Designing a nanobody against a Streptomyces acyl carrier protein

The target is an acyl carrier protein from Streptomyces, one of a family of small proteins that shuttle growing acyl chains between enzymes.

Its sequence is: MAASETATLLDEERLRIKELVCGILELNAADVTDDSLFQAELGADSLSLLEVQAVLEQEYNVSLEDLELSDMTNLAALYAAVAGARGPAE

The binder is a 118-residue nanobody, which starts as: QVQLQESGGGLVQAGGSLRLSCAASGTILSTYNNGWYRQAPGKEREFVATILKDGSTYYADSVKGRFTISRDNAKNTVYLQMNSLKPEDTAVYYCAVRVRESRLTLYWGQGTQVTVSS

The site on the target spans helices and loops, mixing acidic residues (E26, D45, E51, E57, E59) with hydrophobic ones such as I24, L25, L47 and V55. Numbering runs sequentially along each chain and follows no antibody scheme. The structures and binding outcomes here are all predictions, with no experimental measurements behind them. Each mutant is made from the running best, initially the starting design, and compared with it.

1. What is the expected binding outcome of T50G with Y59I? Probably greatly diminished binding. In the binder's CDR2 loop, T50 rests against target E51 and hydrogen-bonds to it, while the backbone of Y59 bonds to target Q58. The mutant cannot be placed reliably on the target. Glycine removes a side chain and isoleucine may shift the backbone, but their effects can't be separated.

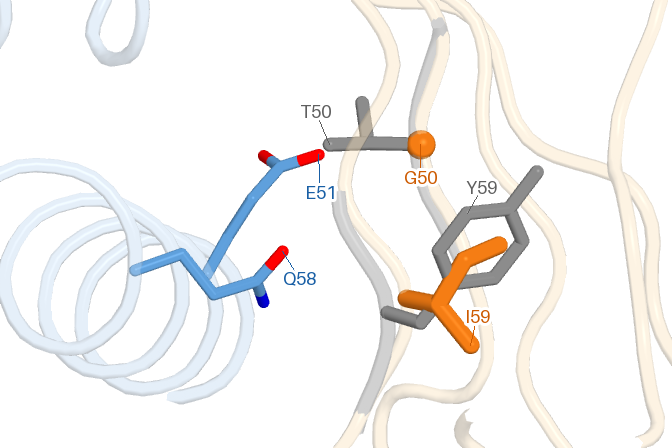
T50G and Y59I, laid onto the earlier design's pose near target E51 and Q58, with old side chains gray, new ones orange and target residues blue. These views use one predicted model apiece and draw its polar contacts as dashes; a bond that most other predictions lack is treated as absent in the text.

2. What's the verdict on Y59F with R98K? Neutral: predicted binding is about the same, and neither replacement is kept. F59 preserves the backbone bond to target Q58, which needs no tyrosine hydroxyl. In CDR3, R98 forms salt bridges with target D45 and E51 and touches S48. Lysine keeps only the E51 bridge but adds a hydrogen bond to the backbone of target I24, which may compensate.

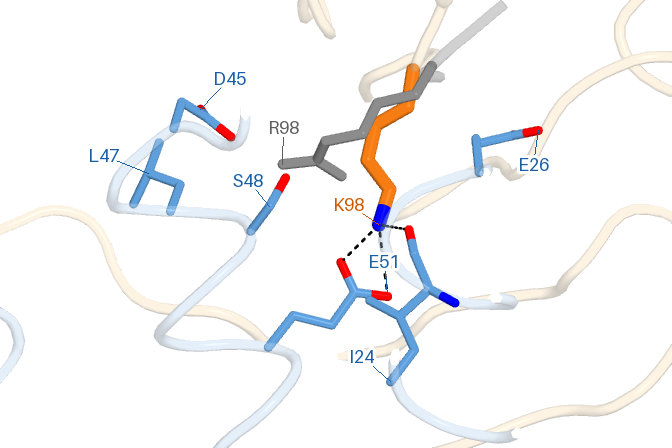
R98K among target I24, E26, D45, L47, S48 and E51.

3. Do Y58V and L104R give tighter, looser or the same binding? Much looser, by prediction. Binder Y58, in CDR2, lies across target V55, Q58 and E59 and hydrogen-bonds to E59, while L104, in CDR3, leans on target E26. With one side chain shortened and the other charged, no convincing complex emerges. Either change could be responsible.

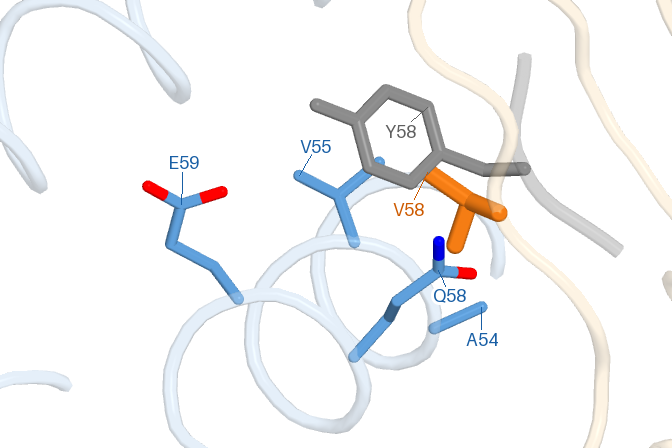
Y58V beside target A54, V55, Q58 and E59.

4. What is the expected outcome of Y58M alone? Probably far weaker binding, with no dependable binding arrangement. Methionine is sizeable and hydrophobic, but it has neither a flat ring to lay over target V55 and Q58 nor a hydroxyl for E59. This helix seems to need more than a greasy partner.

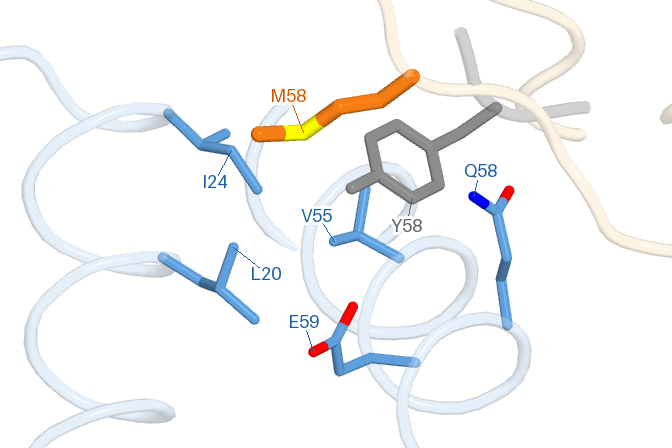
Y58M with target L20, I24, V55, Q58 and E59.

5. What's the verdict on L104K? Strongly unfavorable, with much weaker predicted binding. A lysine near target E26 looks like a salt bridge in waiting, yet the mutant's position on the target becomes uncertain. The leucine's nonpolar contact with E26 may matter more, since even glutamate has carbon atoms to nestle against.

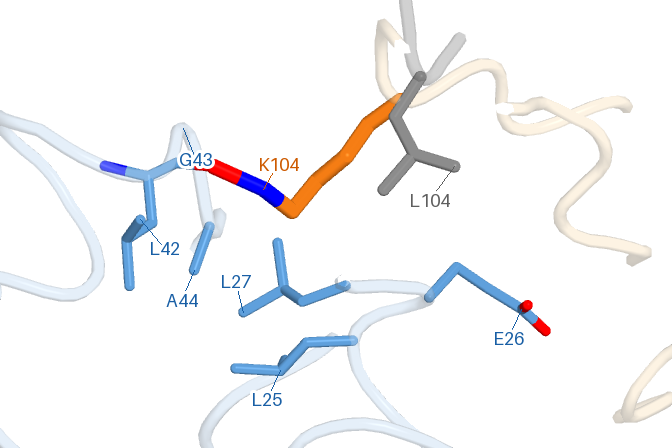
L104K near target L25, E26, L27, L42, G43 and A44.

6. Is binding tighter, looser or the same with L104R alone? Far looser, as modelled. Arginine also replaces the leucine lying against target E26, and again no reliable complex results. This replacement is enough to sink a design without Y58V, which suggests that an acidic target doesn't welcome positive charge everywhere.

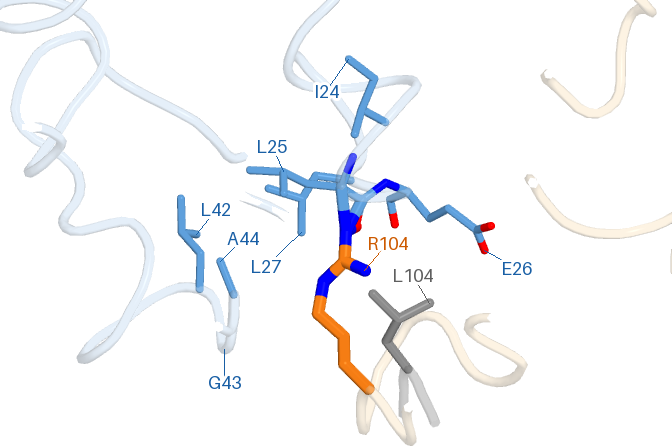
L104R near target I24 to L27 and L42 to A44.

7. What should we expect from Y32L? Probably improved binding, and this mutant becomes the running best. The CDR1 residue only grazes target E26, whether tyrosine or leucine. Elsewhere, binder R100 gains contact with target L27, while binder Y58 stops pressing against target E59. A small loop adjustment is plausible, but the local contacts don't explain the gain.

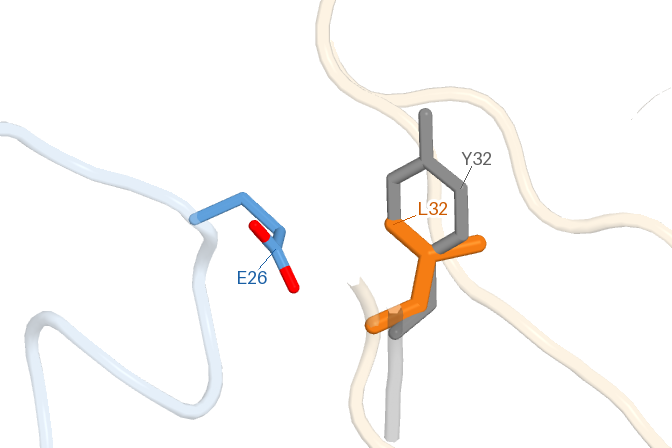
Y32L beside target E26.

8. What's the verdict on Y58Q with R100K? Very unfavorable: predicted binding falls steeply, and the mutant has no trustworthy placement. Glutamine removes the ring covering target V55 and Q58. In CDR3, R100 hydrogen-bonds to the backbone of target L25, E26 and L42, a network that lysine's single amino group would struggle to reproduce. The blame can't be divided between them.

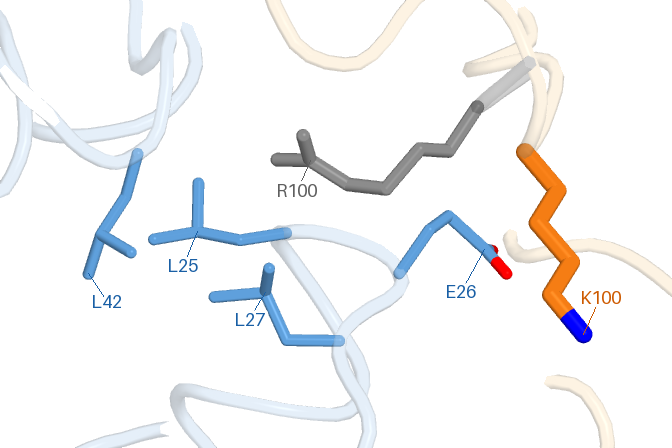
R100K, laid onto the earlier design's pose, with target L25, E26, L27 and L42.

9. Does R98E make binding tighter, looser or the same? Looser, in the prediction. The salt bridges to target D45 and E51 vanish, and the glutamate sits near target E26 and E51, where it is probably repelled. It does hydrogen-bond to target S48, and other CDR3 residues find target G43 and D45, but binder Y37 and R100 lose their contacts with target L47 and L27, respectively.

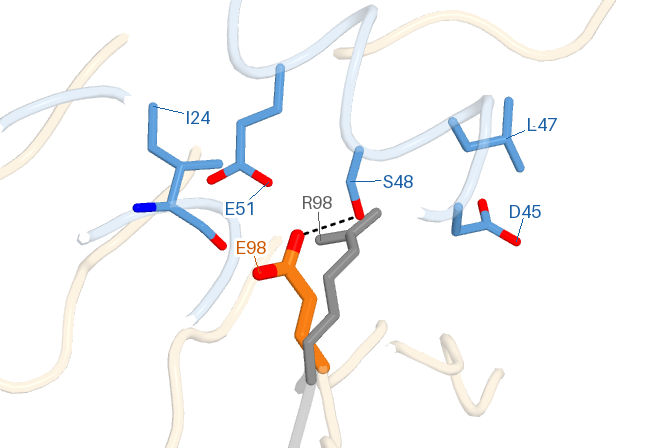
R98E among target I24, D45, L47, S48 and E51.

10. What is the expected binding outcome of K53Y? Probably sharply diminished binding. K53, in CDR2, forms a salt bridge with target E26, which a neutral tyrosine cannot do. The mutant settles into no credible complex, so the lost charge is a likely cause, though the ring's bulk could contribute.

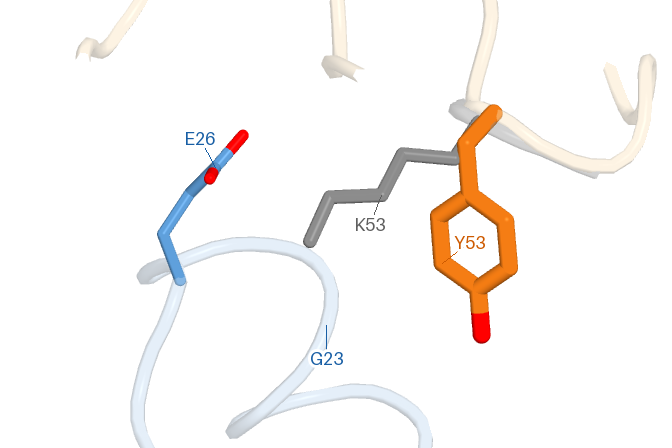
K53Y beside target G23 and E26.

11. What's the verdict on T31Y? Neutral. Computed binding is essentially unchanged, and the running best keeps its threonine. Neither side chain at this CDR1 position makes lasting contact with the target, which probably explains why the added ring matters so little.

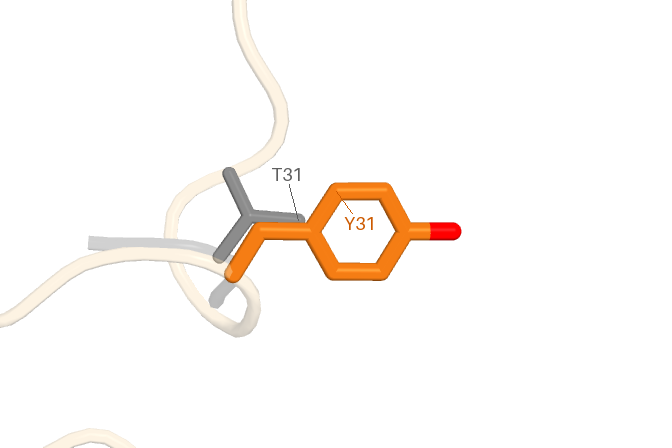
T31Y, with no target residue close enough to be drawn.

12. Tighter, looser or the same for T50I with Y59N? Tighter, by prediction, and both join Y32L in the running best. I50 gives up threonine's hydrogen bond to target E51 but stays against it, and N59 keeps the backbone bond to target Q58. Binder Y37, L52 and Y58 gain contacts with target E51, I24 and E59, respectively. That suggests a snugger fit overall, though neither replacement can take sole credit.

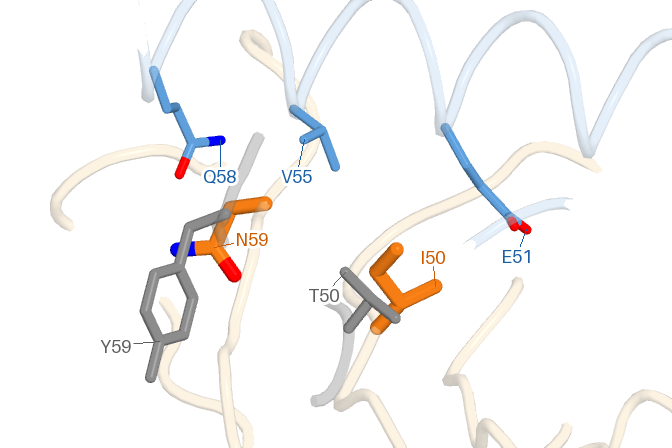
T50I and Y59N with target E51, V55 and Q58.

13. What outcome is expected for R100L? Probably diminished binding. Arginine bonds to the backbone of target L25, E26 and L42 and lies along E26 and L27, whereas leucine merely brushes E26. Binder R103 also lets go of target Q39 and G43, and binder L52 of target I24. The arginine appears to anchor its loop through hydrogen bonds that leucine's side chain cannot make.

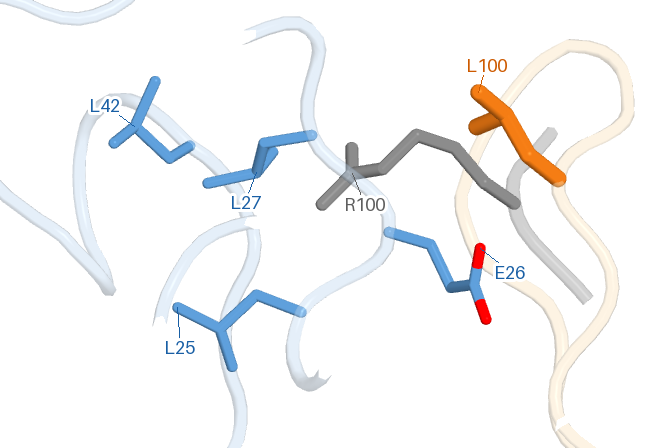
R100L near target L25, E26, L27 and L42.

14. What's the verdict on R100E with L104N? Unfavorable, with weaker modelled binding. E100 holds no stable contact, plausibly because glutamate cannot donate hydrogen bonds to backbone carbonyls. N104 trades leucine's packing against target L25 and E26 for glancing contact with G43, A44 and D45. Binder L52 and R103 again lose their grip, and both replacements may contribute.

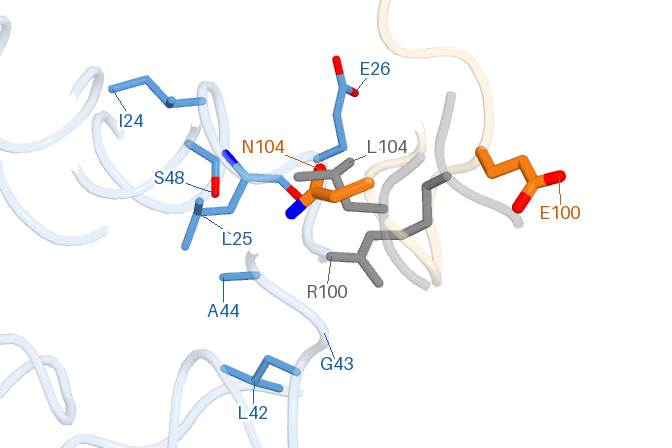
R100E and L104N near target I24 to E26, L42 to A44, and S48.

15. Is N33D tighter, looser or the same? Much looser, as computed. In CDR1, N33 hydrogen-bonds to target E26 and the backbone of G23, while aspartate bonds to the backbone of target I24 instead. Binder K53 picks up target G23, but binder L52, Y58 and R103 all lose contacts. Swapping a hydrogen-bond donor for a negative charge beside target E26 is the likely problem.

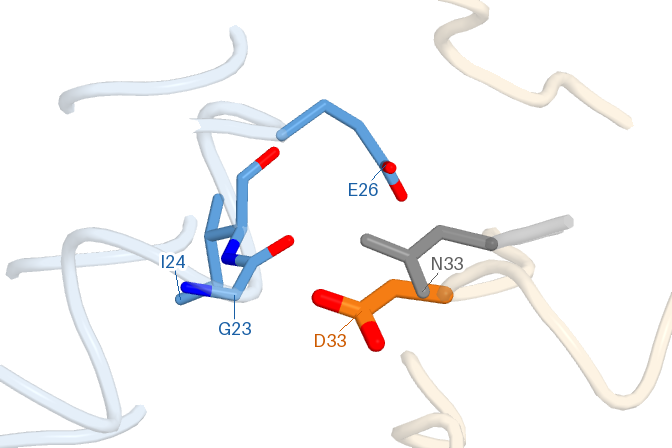
N33D beside target G23, I24 and E26.

16. What is the expected binding outcome of I50T with E101G? Probably greatly diminished binding. The restored threonine hardly reaches target E51, and binder L52 and R103 lose their contacts. Position 101, in CDR3, has no persistent target contact before or after, though glycine could loosen the loop. The loss therefore can't be pinned on I50T alone.

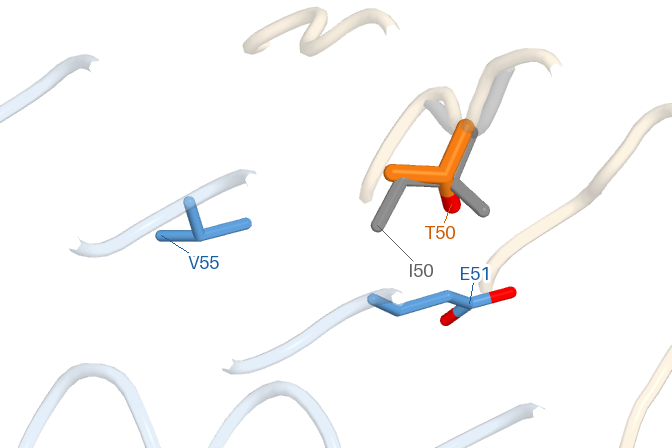
I50T beside target E51 and V55.

The overall best is mutant 12, which carries Y32L, T50I and Y59N. It is predicted to be far better than the start, with moderate confidence in its modelled interface.

Its sequence is: QVQLQESGGGLVQAGGSLRLSCAASGTILSTLNNGWYRQAPGKEREFVAIILKDGSTYNADSVKGRFTISRDNAKNTVYLQMNSLKPEDTAVYYCAVRVRESRLTLYWGQGTQVTVSS

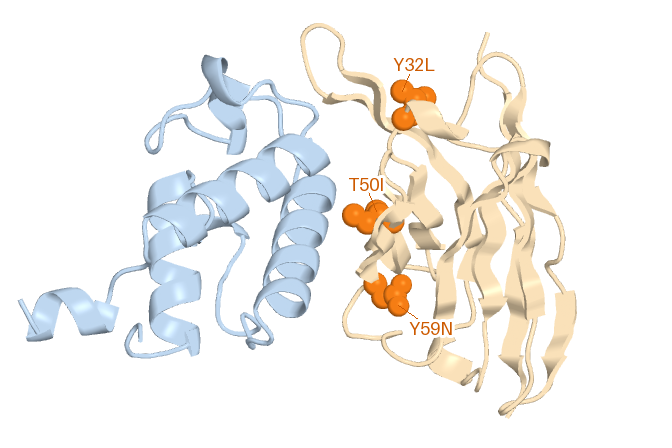
The final complex, with the target pale blue, the binder pale orange and the side chains changed by Y32L, T50I and Y59N as orange spheres.

So what does this target want from a binder? The predictions favor well-placed positive charges and hydrogen-bond donors: K53 and N33 facing target E26, arginine or lysine at 98 facing target E51, and R100 reaching the target backbone at L25, E26 and L42.

They also favor close packing around those polar contacts. Binder Y58 covers the target helix near V55, L104 rests on target L25 and E26, and framework residues Y37, F47 and W108, never varied here, cover the target from L47 to A54. Leucine at binder position 32 helps for unclear reasons, and I50 with N59 helps as a pair, while position 31 tolerates a larger side chain.

The changes to avoid in the binder, going by these predictions, are acids at 33, 98 and probably 100, positive charge at 104, and giving up the lysine at 53, the tyrosine at 58 or the arginine at 100.